A nanobody against prefoldin subunit 3: a case study in recognition

The target was prefoldin subunit 3 from Metakinetoplastina, possibly one domain of it. Prefoldin is a chaperone that hands unfolded proteins on to larger folding machines. Every structure and outcome described here was computed; none was measured in an experiment.

Target sequence: MNAILEKYTFKDDYVSPRGIPKVAFVENVAELVKSSGDSAETLLKRFSEQYSKYKLAEHRLIRTTANLEAKIPDIKKTLQTLEYLKKSLVAENGGRGFTTNYGLTESVFCQAKVLPQKTVHLWLGANVMVEYTFEEATQLLERNLKSATENLAATQEDLAWLQEQQTILEVNTSRLYNYDVVERRNKSEEEAKK

The binder was a nanobody of 123 residues, numbered here straight along the chain rather than by an antibody scheme.

Starting binder sequence: QVQLVESGGGLVQAGGSLRLSCAASGRTESIYQMGWFRQAPGKERESVAAISWRSGKTHYADSVKGRFTISRDNSKNTVYLQMNSLKPEDTAVYYCAAADFGGGMREAFFAYWGQGTQVTVSS

The site combined helices with a loop running from Phe10 to Pro21. Its greasy part was formed by the target's Ile20, Tyr54, Ala57, Leu61 and Leu162. Around it lay basic residues (Arg18, Lys53, Arg60, Lys71, Arg143) and acidic ones (Glu6, Asp12, Asp13, Asp158). In the starting design, the binder's third loop did most of the work. Phe101 sat on the greasy surface, Phe109 lay against Ile20 and Leu61, Asp100 paired with Arg60, and Gly103 shared a backbone hydrogen bond with Gly19. Arg106 paired with Asp158 but also sat near the like charge of Arg18. From the framework, Glu44 formed a salt bridge with Lys71.

The first design carried Y32H + R54L + D100Q. The binder's Tyr32, in the first loop, had made slight contact with Asp12 and Gln50; Arg54, in the second, had no steady partner; Asp100 held its salt bridge to Arg60. For this variant, predicted affinity relative to the working design fell. The model gave no trustworthy placement, so no new contacts could be read. Glutamine has no charge to offer Arg60, which may have contributed. The starting design was kept.

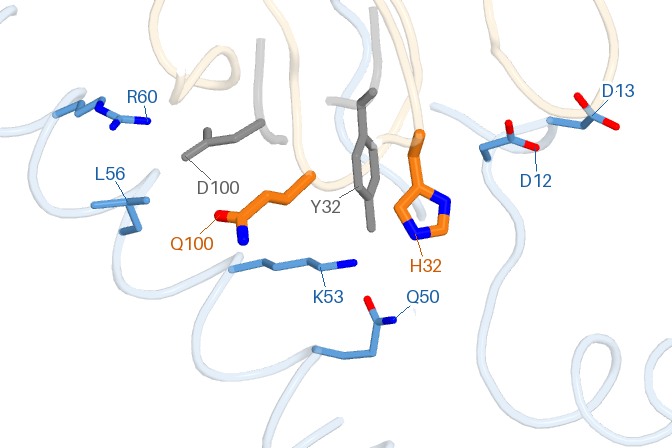
Y32H and D100Q near the target's Asp12, Lys53 and Arg60, with old side chains gray, new ones orange and target residues blue. Only one of the repeated predictions is pictured each time, with dashes for its possible hydrogen bonds; the discussion ignores those that don't recur across predictions.

Next came Y32H + D100Y + G102T, again on the starting design. Tyr32 and Asp100 had the roles just described, and the binder's Gly102 lightly brushed Gly19 and Pro21. Carrying these mutations, the binder was probably weaker than the working design, by prediction. Again the placement could not be trusted. Tyrosine, like glutamine, cannot replace the negative charge facing Arg60, a possible reason. The mutations were dropped.

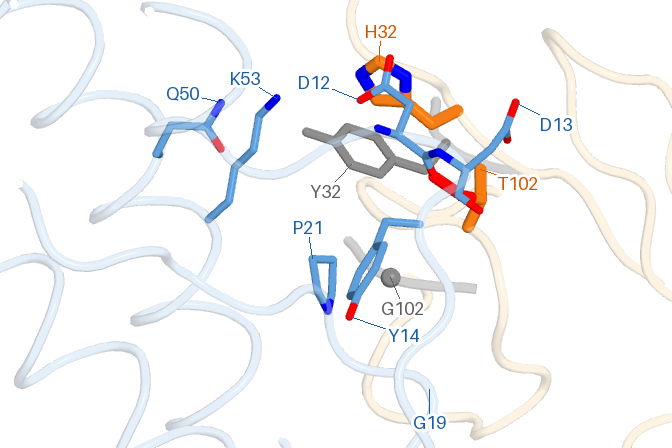
Y32H and G102T near the target's Asp12, Gly19, Pro21 and Gln50.

The third design was S55N + D100S + F101I. The binder's Ser55, in the second loop, made slight contact with Tyr14; Asp100 paired with Arg60; Phe101 covered Ile20, Pro21, Lys53, Tyr54, Ala57 and Leu162. Probably, the three together left the binder holding the target less tightly, the model predicted. No reliable pose emerged. Isoleucine is greasy but lacks an aromatic ring, so it may have covered this broad patch less well, though the loss cannot be assigned to one mutation. The starting design remained in use.

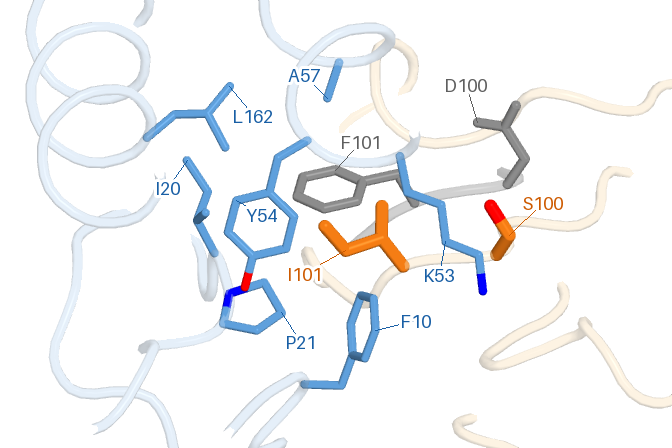
F101I and D100S near the target's Ile20, Lys53, Tyr54, Ala57 and Leu162.

F109L was then tested alone. The binder's Phe109, late in the third loop, had rested on Ile20 and Leu61. Once the mutation was introduced, the binder became a far tighter one, by prediction. The pose shifted: Leu109 lay against Gly19 and Ile20, Gly42 and Asp100 gained backbone hydrogen bonds to Asn144 and Lys53, and Glu44 pressed on Lys71, while Phe101 gave up Ile20 and Leu162. Leucine stays greasy with less bulk, which perhaps let the loop settle differently. F109L was carried forward.

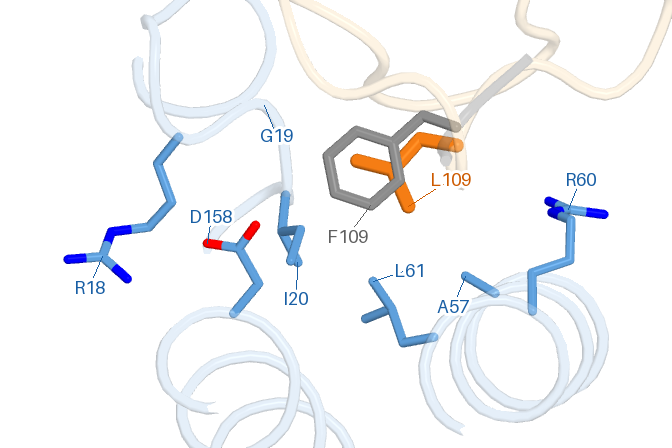
F109L near the target's Gly19, Ile20, Ala57 and Leu61.

On that working design, D100S + G103S + M105N was tried. The binder's Asp100 now touched Lys53 and bonded to it through its backbone, Gly103 kept its backbone bond with Gly19, and Met105 made slight contact with Pro17. The predicted consequence of the combination was weakened binding. Both backbone bonds survived, but Asn105 found no steady partner, and Tyr32, Glu44 and Arg106 lost contacts with Phe10, Lys71 and Asp158. Trading greasy methionine for polar asparagine may have loosened this stretch. The set was discarded.

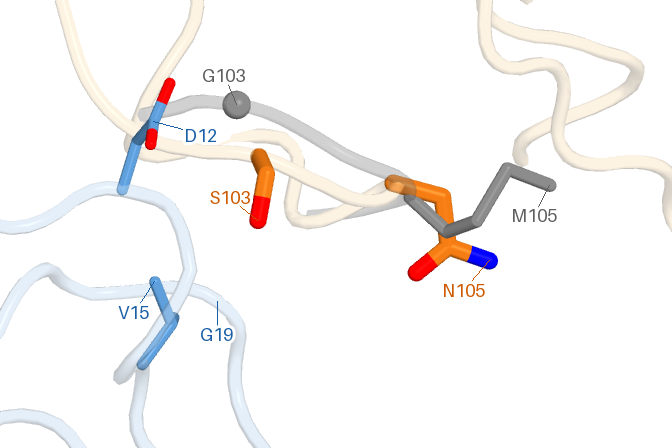
G103S and M105N near the target's Asp12, Val15 and Gly19, with the old binder laid onto the new pose.

A108L was another single mutation. The binder's Ala108, in the third loop, bonded to Arg60 through its backbone and touched Leu61. With leucine in place, the binder plausibly bound the target much worse, according to the model. Leu108 kept both contacts and added Thr64, while Glu44 lost its packing against Lys71. The contact list hardly explains so large a drop; the extra bulk may have strained the loop. Alanine was retained.

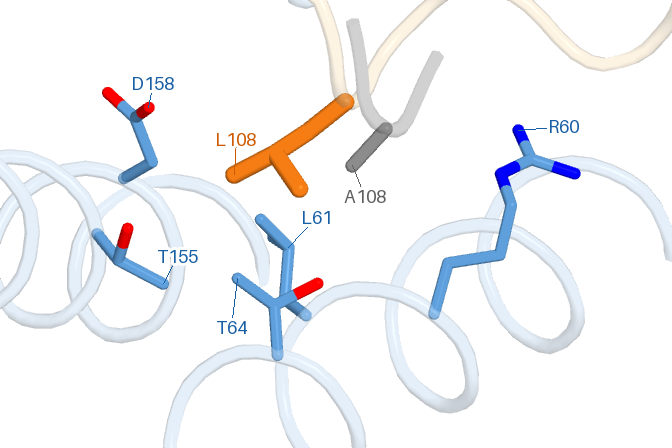
A108L near the target's Arg60, Leu61 and Thr64.

Next was Q33V + G104F + A108Y + L109D. The binder's Gln33 side chain hydrogen-bonded to the backbone of Tyr14, Gly104 lightly met Tyr14, Ser16 and Gly19, Ala108 was as before, and Leu109 lay on Gly19 and Ile20. For this variant, predicted affinity relative to the working design fell sharply. No placement was reliable. A charged aspartate suits a greasy surface poorly, and two bulky rings had replaced small residues, but the causes cannot be separated. All four were rejected.

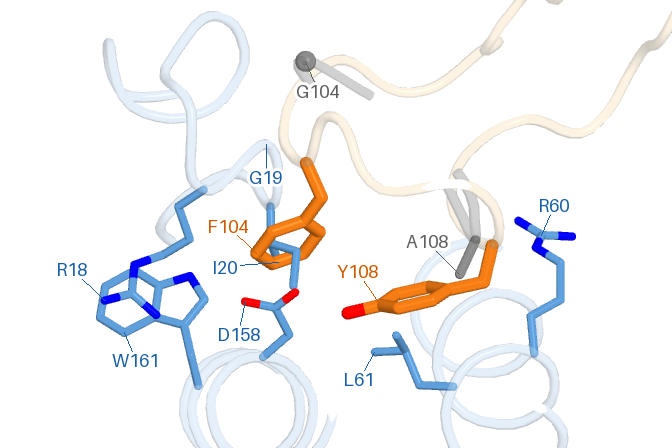
A108Y and G104F near the target's Gly19, Arg60 and Leu61, with the variant laid onto the earlier design's pose.

The following design combined G103A + R106T + F110Y. The binder's Gly103 still shared its backbone bond with Gly19. Arg106 paired with Asp158, lay against Arg18, and hydrogen-bonded to the backbone of Pro17 and Arg18. Phe110 only grazed Arg60. Carrying these mutations, the binder was probably stronger than the working design, by prediction. The pose shifted again. Ala103 lost the backbone bond, but Thr106 hydrogen-bonded to Asp158, and in the second loop Ser55 and Lys57 reached Asp12 while His59 met Gly19. Removing a positive charge from beside Arg18 may have helped, though the three were never separated. All were carried forward.

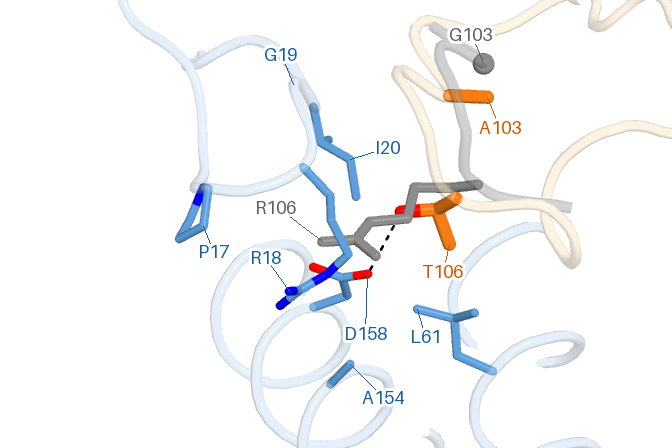
R106T and G103A near the target's Arg18, Gly19, Ile20 and Asp158.

S52I + H59F + T106Y came next. The binder's Ser52 and Thr106 hydrogen-bonded to Asp12 and Asp158, and His59 rested on Gly19. Probably, this trio left the binder holding the target far less tightly, in the model's estimate. Tyr106 actually gained contacts, with Arg18, Leu61, Ala154 and Thr155, and kept its bond to Asp158. Near Asp12, however, the hydrogen bonds of Ser52, Ser55 and Lys57 disappeared. Greasy isoleucine is a poor partner for an acid, which may account for part of the loss. The set was dropped.

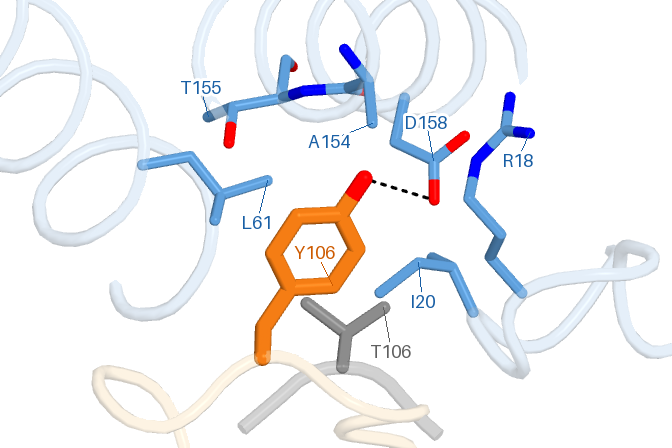
T106Y near the target's Arg18, Leu61, Thr155 and Asp158.

Tyrosine returned in R54W + S55K + D100W + T106Y. The binder's Arg54 formed a salt bridge with Glu6, Ser55 hydrogen-bonded to Asp12, Asp100 made its backbone bond to Lys53, and Thr106 bonded to Asp158. Once these were introduced, the binder became a much weaker one, by prediction. No dependable pose resulted. Tryptophan cannot replace the charge that Arg54 offered Glu6, one plausible factor among four mutations. None was kept.

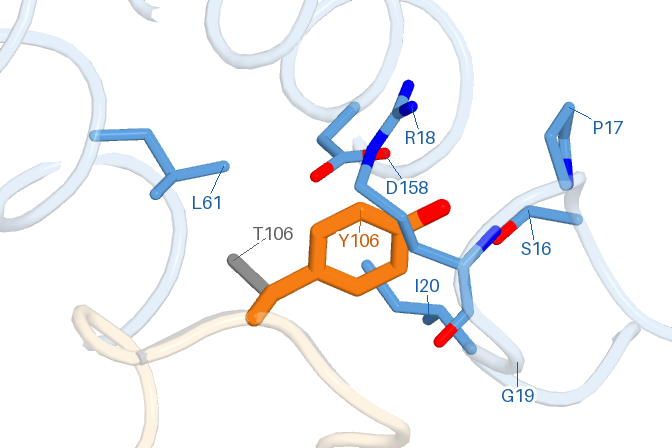
T106Y near the target's Arg18, Gly19 and Asp158, with the variant laid onto the earlier design's pose.

The next design was Y32T + S55T + G102D + T106S. The binder's Tyr32 grazed Glu6 and Phe10, Ser55 and Thr106 bonded to Asp12 and Asp158, and Gly102 grazed Ile20 and Pro21. The predicted consequence was strengthened binding. Thr32 had no steady contact and Thr55 only a slight one, but Asp102 lay against Pro21 and Ser106 kept its bond. Elsewhere, Arg54 gained a salt bridge with Asp12 and Lys43 met Arg143, while His59 lost Gly19 and Asp100 its backbone bond. The new pairing of opposite charges may have contributed; no single mutation can be credited. All four were carried forward.

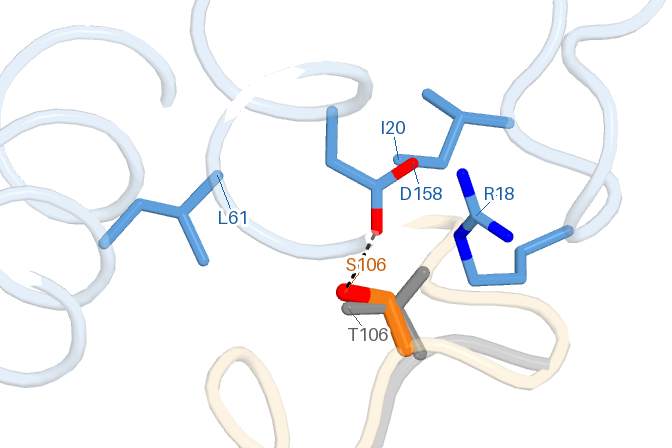
T106S near the target's Arg18, Ile20, Leu61 and Asp158.

A111D was tested alone. The binder's Ala111, near the end of the third loop, only grazed Arg60. With aspartate in place, the binder plausibly bound the target about the same, the model predicted. Asp111 formed a salt bridge with Arg60, but Leu109 lost its contact with Ile20, and the two changes may have offset each other. The working design kept alanine.

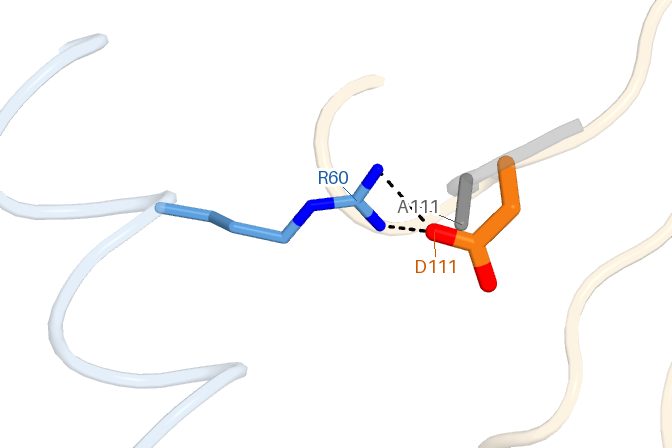
A111D near the target's Arg60.

F101S + Y110D + A111P followed. The binder's Phe101 covered Ile20, Lys53, Tyr54, Ala57 and Leu162; Tyr110 and Ala111 only grazed Arg60. For this variant, predicted affinity relative to the working design fell by a large margin. The binder adopted a different pose, with Ser101 merely grazing Glu6 and Phe10. Small, polar serine cannot cover the greasy patch, a likely contributor. The mutations were discarded.

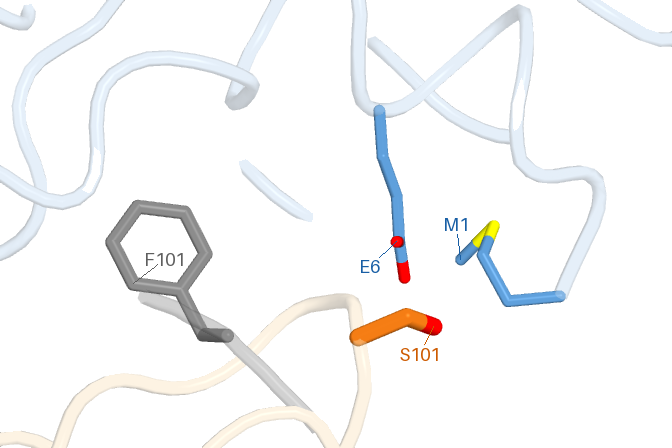
F101S near the target's Met1 and Glu6, with the old binder laid onto the new pose.

S106T put threonine back by itself. The binder's Ser106 hydrogen-bonded to Asp158. Carrying the mutation, the binder was probably no different from the working design, by prediction. Thr106 kept the bond, Lys57 gained contact with Asp12, and Leu109 exchanged Ile20 for Arg60. Both side chains are small and carry a hydroxyl, which fits the similar result. Serine stayed.

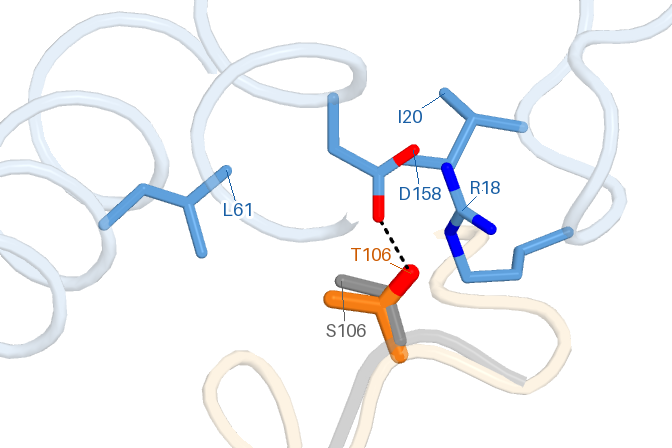
S106T near the target's Arg18, Ile20, Leu61 and Asp158.

The last design was D100G + L109V + A111L. The binder's Asp100 now only grazed Lys53, Leu109 lay on Ile20, Ala57 and Leu61, and Ala111 grazed Arg60. Probably, the three left the binder holding the target far less tightly, according to the model. No pose could be trusted. Valine is greasy but smaller than leucine and may have filled the space less well, though the other two mutations were not ruled out. The set was rejected.

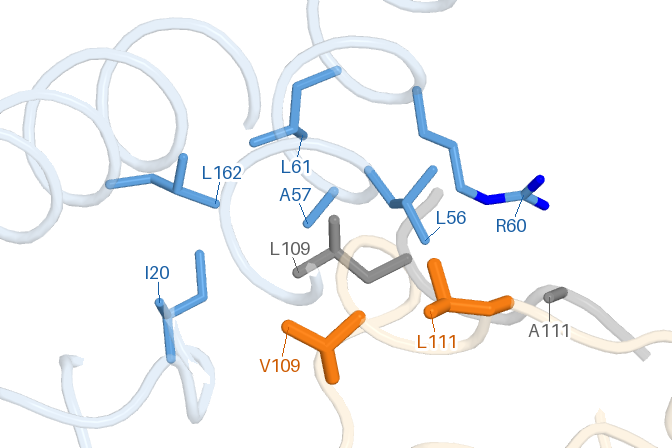
L109V and A111L near the target's Ile20, Ala57, Arg60 and Leu61.

The overall best was therefore the design completed by Y32T + S55T + G102D + T106S, on top of F109L and G103A + R106T + F110Y. It was predicted to bind far more tightly than the starting design, with a confidently modelled interface.

Final binder sequence: QVQLVESGGGLVQAGGSLRLSCAASGRTESITQMGWFRQAPGKERESVAAISWRTGKTHYADSVKGRFTISRDNSKNTVYLQMNSLKPEDTAVYYCAAADFDAGMSEALYAYWGQGTQVTVSS

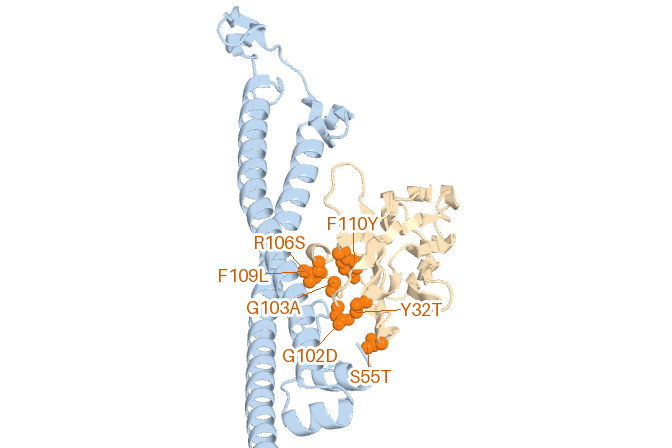
The whole final complex, with the target pale blue, the binder pale orange and the side chains that differ from the start shown as orange spheres.

Taken together, the predictions favor a binder whose third loop covers the target's greasy patch. Position 101 appears to want a large aromatic: phenylalanine spanned Ile20 to Leu162, and designs with isoleucine or serine there did worse, though always alongside other mutations. Position 109 favors leucine, clearly over phenylalanine; valine and aspartate appeared only in losing combinations. Position 108 should stay alanine, since leucine alone was costly. Position 106 suits a small hydroxyl side chain facing Asp158, serine and threonine being equivalent, while tyrosine featured in two poor designs. Around the rim, opposite charges look useful: Arg54 and Lys57 toward Asp12, and Glu44 toward Lys71. Asp100 is best left alone, as every design that replaced it fared worse, but its own share is unproven. Position 111 tolerated aspartate without benefit. The things to avoid are added bulk at 108 and, more tentatively, at 106, loss of the aromatic at 101, and charge at 109.